Editing a nanobody against a CRIB domain-containing protein

Target, a CRIB domain-containing protein: MTTTYRLKDGDRVVATSPADFLHQLHIGSRFDSEGTDTEYMHRFAQRLQELEGYFVSTESPDAFLADLVAHGFVIQER

Starting nanobody, numbered sequentially along the chain: QVKLQESGGGLVQPGESLTLSCAVSVRLSDTRSNGWYRQAPGKQREMVASIDPLGLPYYLDSVKGRFTVSRDNTKNTVKLQMNSLKPEDTAIYYCNAYIQEGGVFYDYWGQGTQVTVSS

Structure prediction before any mutation:
């Protein structure tokens, strides 16, 4: 089963799980695609804090995605 | 298939501004990253600005604070606002889309628009 996530700027990601969501963000980041999904998650959380002021957990892909949704940065559509 | 069309280039004086625009033929929600590259004569094409899948930007160090990249998925448009232009910004500017097709990522490019900053 897949889920579509929309970003506040209208972009979207289709993923089968929170871990897949993180992976899809990682591999789709043209200039931030190195390393593991976990390393990417930490870099992304830092960038989000610096650029937008949102704090998101990096304890797991599940917590990461849940915090993005709770802040309204990501909208789960299906 | 995927087509990108740049506009907005031109000849300007140092310190002036230009806005580049790129019309993309596929929905931007189906792209993962969008960006702007530039190439001056005799040099390699270099990334100037990029927007990642979540809409967060990356910039070449020499343009940080002067250039702003943005994306409007409802209008299928990617823009580059270039302020405080310098002669070293003179180049052909290319719009880029980074798209996943059949499990493989591909870069797609426009034909380019010339930006010339007089000295």
């Amino acid at each position: 089963m897949t889920t579509t996530y929309r970003l506040k700027d209208g972009d979207r990601v289709v993923a089968t799980s929170p871990a897949d969501f993180l992976h899809q963000l990682h591999i789709g980041s043209r200039f931030d695609s190195e390393g593991t999904d976990t390393e990417y998650m930490h870099r992304f959380a830092q960038r989000l804090q610096e650029l937008e002021g949102y704090f998101v957990s990096t304890e797991s892909p599940d917590a990461f995605l849940a915090d993005l949704v709770a802040h309204g940065f990501v909208i789960q559509e299906r | 298939q995927v087509k990108l069309q740049e506009s907005g280039g031109g000849l300007v004086q140092p310190g002036e501004s230009l806005t580049l625009s790129c019309a993309v033929s596929v929905r931007l929600s189906d792209t993962r990253s969008n960006g702007w590259y530039r190439q001056a004569p005799g040099k390699q094409r270099e990334m100037v600005a990029s927007i990642d899948p979540l809409g967060l930007p990356y910039y070449l160090d020499s343009v940080k604070g002067r250039f702003t990249v943005s994306r409007d998925n409802t209008k299928n448009t990617v823009k580059l606002q270039m302020n405080s232009l310098k002669p070293e910004d003179t180049a052909i500017y290319y719009c880029n889309a980074y798209i996943q097709e059949g499990g493989v990522f591909y870069d797609y490019w426009g034909q380019g628009t010339q930006v010339t900053v007089s000295s």

Nothing here was measured; every structure and every effect on binding was a computed prediction.

1. Once L54->E was made in the starting design, the first template, the binder was predicted to bind more loosely. In CDR2, L54 had rested against target L7, L25, F44 and F73. The candidate had no reliable pose, probably because a charged carboxylate suited this hydrophobic patch poorly.

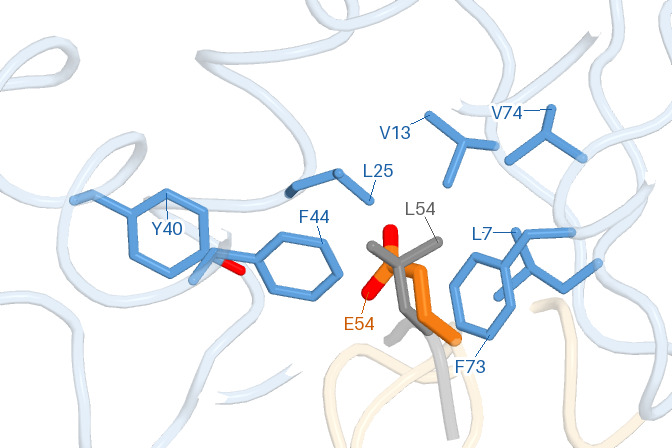
L54->E laid onto the template's pose, with the old side chain gray, the new one orange and target residues, including L7, L25, F44 and F73, blue. Here and below, any dashes link polar atoms that lie close in one sampled model; the text counts only contacts that most of the models share.

2. Y98->H was predicted to weaken binding. This CDR3 tyrosine had lain against target G28 and R30. The smaller histidine may have covered them less well, although its placement was uncertain.

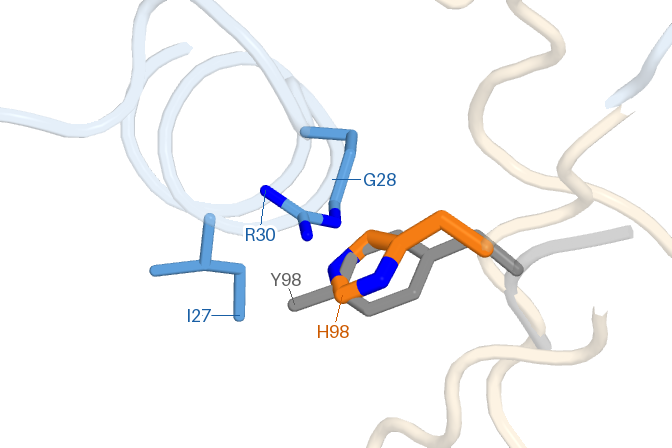
Y98->H beside target I27, G28 and R30.

3. For Q100->R in CDR3, the computed effect on binding was favorable, and the candidate became the template. Glutamine had grazed target Q24 and I27, whereas arginine just reached target D11, suggesting charge attraction. Elsewhere, binder S29, R32 and Y37 gained hydrogen bonds while binder S33 lost its own, so the benefit may have been partly indirect.

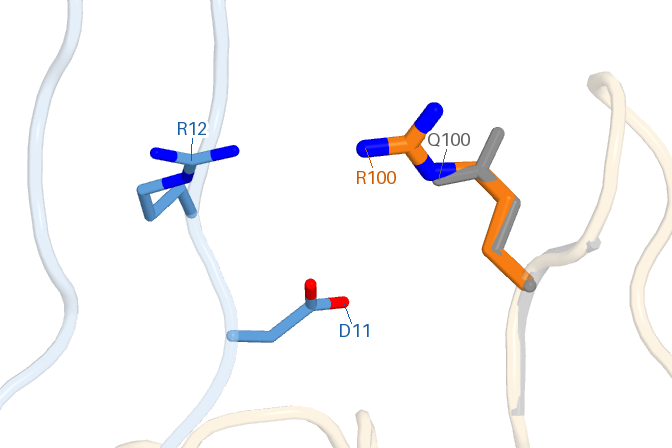
Q100->R near target D11 and R12, with the old binder laid onto the new pose.

4. With T31->A + R32->Y + L56->F in place, the binder was predicted to bind far more loosely. In CDR1, T31 had shared a backbone hydrogen bond with target D11, and R32 had formed a salt bridge to it. In CDR2, L56 had touched target R47, L48 and E52. Tyrosine could not preserve that bridge, but no dependable pose emerged and the blame could not be assigned.

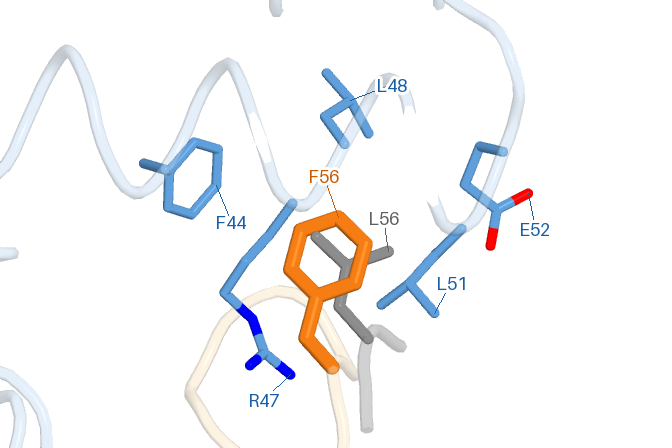
L56->F beside target F44, R47, L48, L51 and E52.

5. R32->H + P53->Y + L56->I greatly weakened predicted binding and left the pose unresolved. In CDR2, P53 had fitted against target L7 and G10, with backbone hydrogen bonds to D9 and G10. A bulky tyrosine may have crowded that turn, while the short, mostly neutral histidine probably could not replace binder R32 at target D11.

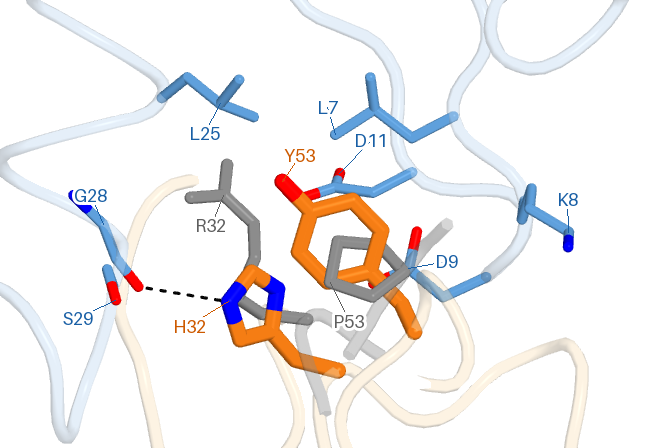
P53->Y and R32->H among target L7, D9, D11, L25 and G28.

6. For S50->M + R100->D + F105->K, the predicted effect on binding was strongly unfavorable. Binder S50 had met target F31, and F105 in CDR3 had covered target G28. The new contacts were uncertain, but aspartate at binder position 100 might have repelled target D11, and the other edits added bulk or charge at packing sites.

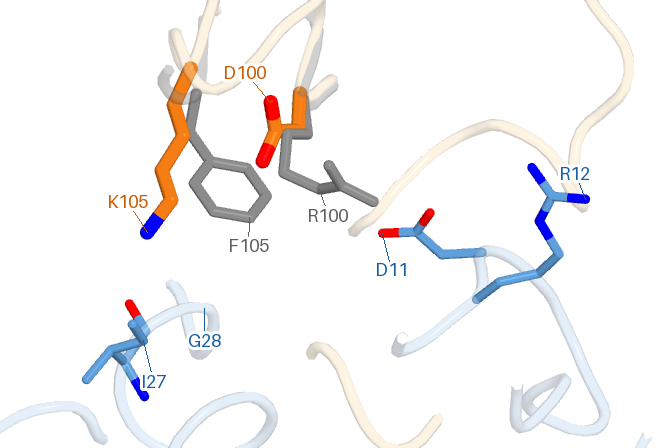
F105->K and R100->D laid onto the template's pose near target D11, R12, I27 and G28.

7. Once L56->F was made alone, the binder was expected to bind far more loosely, and it could not be placed reliably. A rigid ring perhaps did not fit where leucine had met target R47, L48 and E52, at least with this template's CDR2 loop.

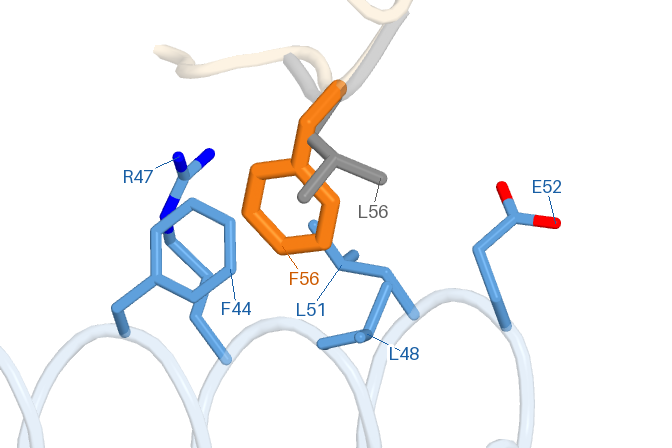
L56->F laid onto the template's pose beside target R47, L48 and E52.

8. D52->E + P53->I + L56->F improved predicted binding, and all three CDR2 edits entered the template. Binder D52 had formed a salt bridge with target R47; the longer glutamate instead hydrogen-bonded to target S29 and the R30 backbone. Binder I53 lost proline's backbone bonds but added contact with target F44, and binder F56 lay along the target helix at F44, R47, L48 and L51. Since L56->F alone had been harmful, its effect apparently depended on its neighbors.

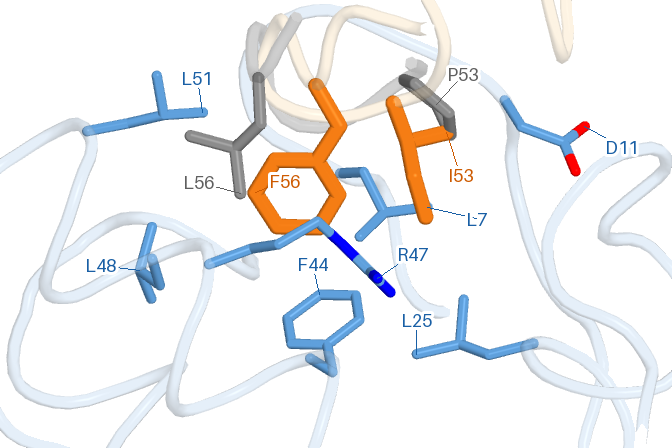
P53->I and L56->F beside target L7, F44, R47, L48 and L51.

9. For R32->Y, the computed effect on binding was strongly unfavorable. Arginine had touched target D11, G28 and S29 and hydrogen-bonded to Y40 and the L25 backbone. Tyrosine engaged only target G28, and binder T31 and R71 also lost hydrogen bonds. Arginine's reach and multiple donors thus seemed to anchor this region.

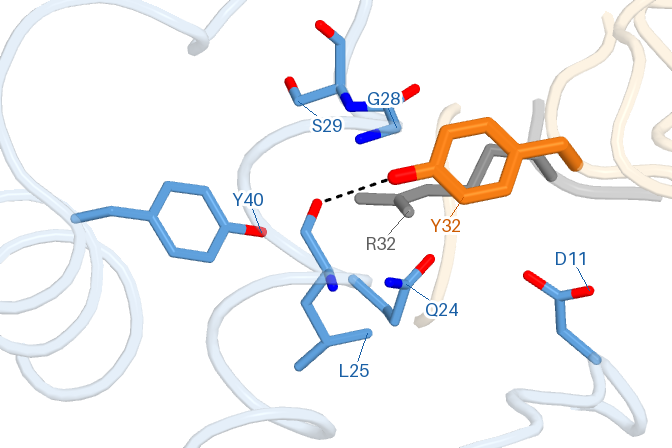
R32->Y among target D11, L25, G28, S29 and Y40.

10. With I53->P + L54->I + R100->L in place, the binder was predicted to bind far more loosely, with no trustworthy pose. In the template, R100 had formed a salt bridge with target D11 and a hydrogen bond to the R12 backbone, neither possible for a leucine side chain. The other edits may have disturbed packing against target L7 and F44.

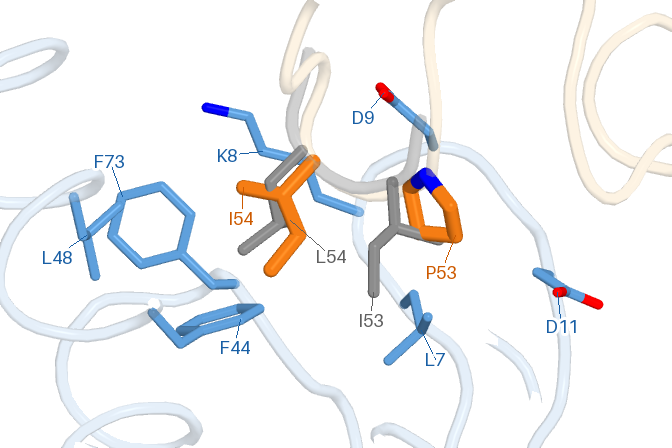
L54->I and I53->P beside target L7, D9, F44 and F73.

11. S33->G + Y58->W + F105->L was predicted to weaken binding greatly. Binder Y58 had touched target F31 and D32 and hydrogen-bonded to R47, while binder S33 had brushed target F31 and binder F105 had covered target G28. The new arrangement was unclear; losing the tyrosine hydroxyl or loosening CDR1 with glycine could have contributed.

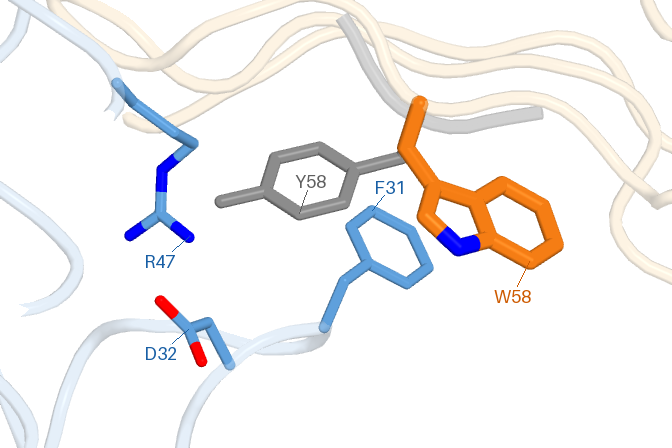
Y58->W laid onto the template's pose beside target F31, D32 and R47.

12. For T31->N, the predicted effect on binding was favorable, and the edit was carried forward. Threonine's backbone hydrogen bond to target D11 disappeared, and asparagine only skimmed target G10. The gain more plausibly came from neighboring binder R32, which recovered its salt bridge to target D11 and added a backbone bond to G10.

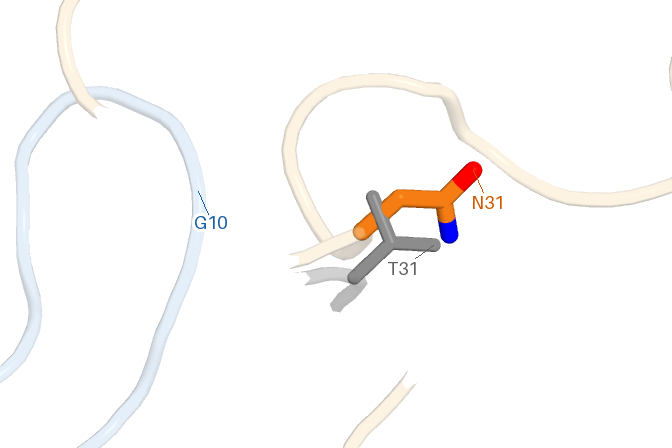
T31->N beside target G10.

13. Once R32->L + I53->S + D107->Q was introduced, the binder was expected to bind far more loosely. No credible pose emerged, but the edits removed the charges behind salt bridges from binder R32 to target D11 and from binder D107 to target R30. Serine also offered target L7 and F44 less nonpolar surface than isoleucine had.

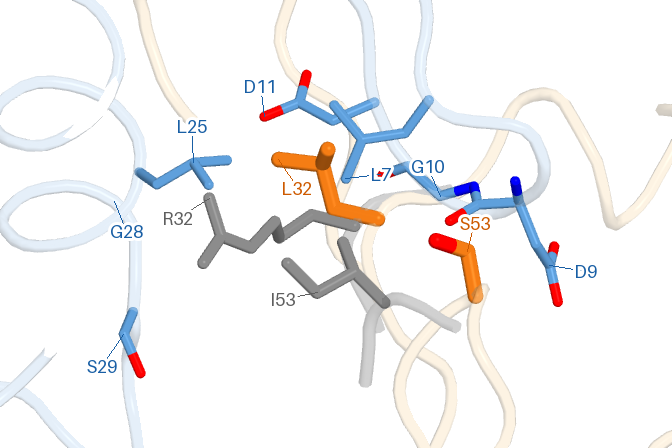
R32->L and I53->S laid onto the template's pose near target L7, G10, D11 and L25.

14. N31->A + F56->R + F105->M improved predicted binding and gave a new template. Binder A31 barely reached the target, and M105 kept the contact with target G28. Binder R56 gave up phenylalanine's contacts with target F44, L48 and L51 and sat against the like-charged R47, which did not explain a gain. Closer engagement of binder R32 with target L25 and Y40 may have compensated, but no single edit could be credited.

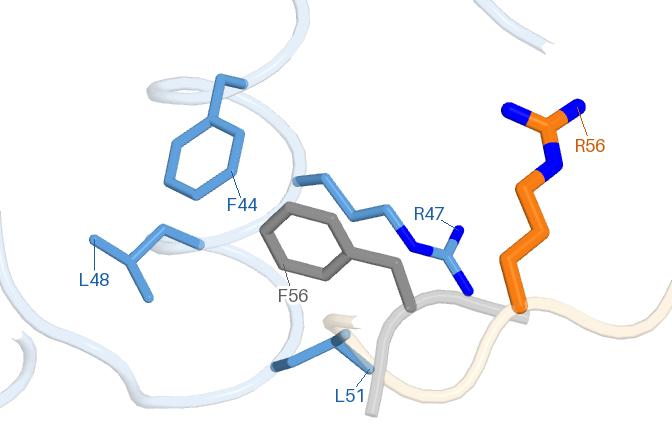
F56->R beside target F44, R47, L48 and L51.

15. For R32->E + S50->G + N96->I, the computed effect on binding was strongly unfavorable, and the pose was undetermined. Glutamate reversed the charge that had paired with target D11, making repulsion a likely contributor. Binder S50's contact with target F31 and binder N96's light touch on target R30 may also have suffered.

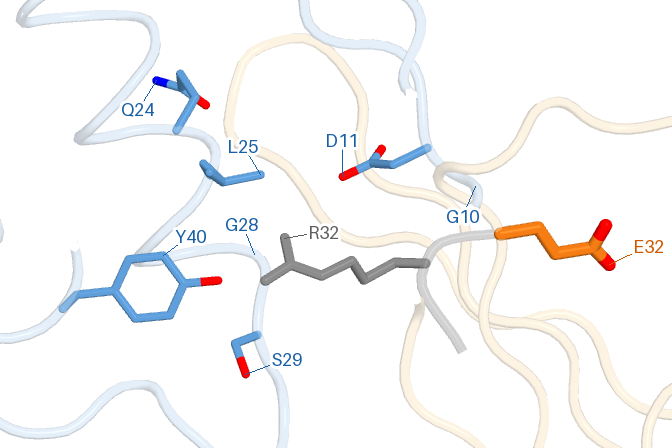
R32->E laid onto the template's pose among target D11, L25, G28 and Y40.

16. With N96->L alone in CDR3, the binder was predicted to bind far more loosely. Both side chains only grazed target R30, so direct contacts did not explain the drop. CDR2 appeared to shift: I53 left target F44 and L54 lost a hydrogen bond to target D9, although R56 gained a salt bridge to target E50.

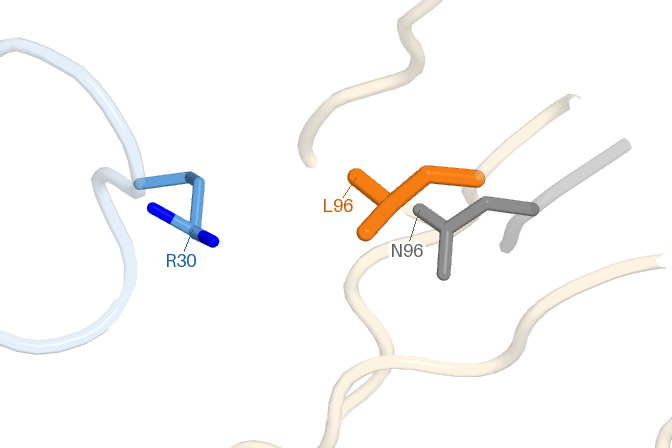
N96->L beside target R30.

17. A31->R was predicted to weaken binding. Alanine had lightly touched target G10 and D11, whereas arginine made a backbone hydrogen bond to D11 but no salt bridge. These contacts did not account for the loss, and the template stayed unchanged.

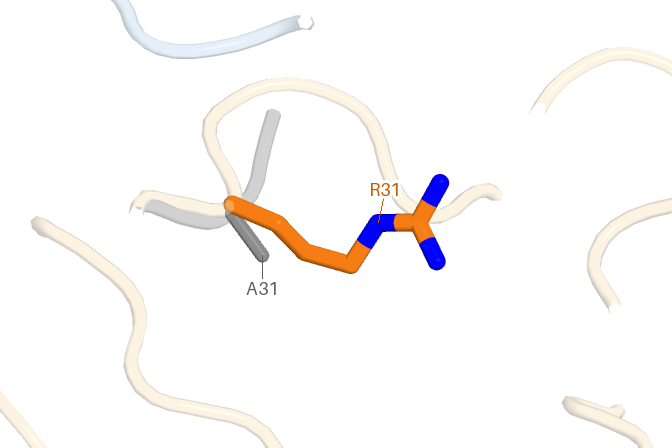
A31->R, with no target residue close enough to be drawn.

The best design was candidate 14, predicted to bind far better than the start. Its net changes were T31->A + D52->E + P53->I + L56->R + Q100->R + F105->M.

Final sequence: QVKLQESGGGLVQPGESLTLSCAVSVRLSDARSNGWYRQAPGKQREMVASIEILGRPYYLDSVKGRFTVSRDNTKNTVKLQMNSLKPEDTAIYYCNAYIREGGVMYDYWGQGTQVTVSS

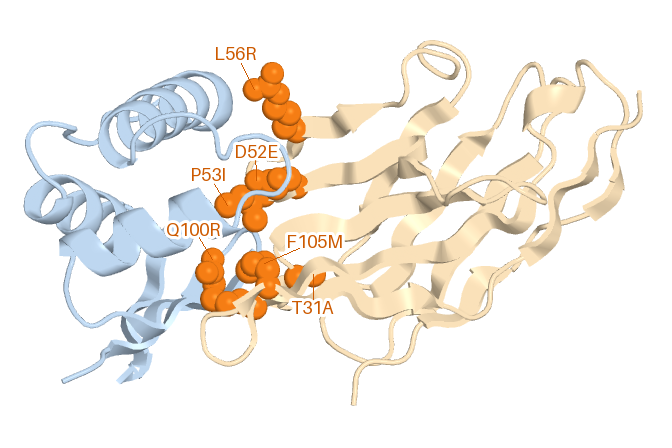
The final complex, with the target pale blue, the binder pale orange and side chains that differ from the start as orange spheres.

Against this target, the predictions favored arginines at binder positions 32 and 100, both paired with target D11. Binder R32 also hydrogen-bonded to target L25 and Y40, and binder R100 to target Q24. Hydrophobic side chains at binder positions 53 and 54 suited the patch around target F44 and F73. Along the target's S29 to F31 loop, binder E52 supplied a hydrogen bond, binder D107 a countercharge for target R30, and binder Y58 and Y98 aromatic packing. The preferred residue at binder position 56 seemed to depend on its neighbors, so it was best judged together with the rest of CDR2.

The predictions disfavored an acid at binder position 54, arginine at 31, leucine at 96 and histidine at 98, and every candidate that replaced binder R32 fared far worse.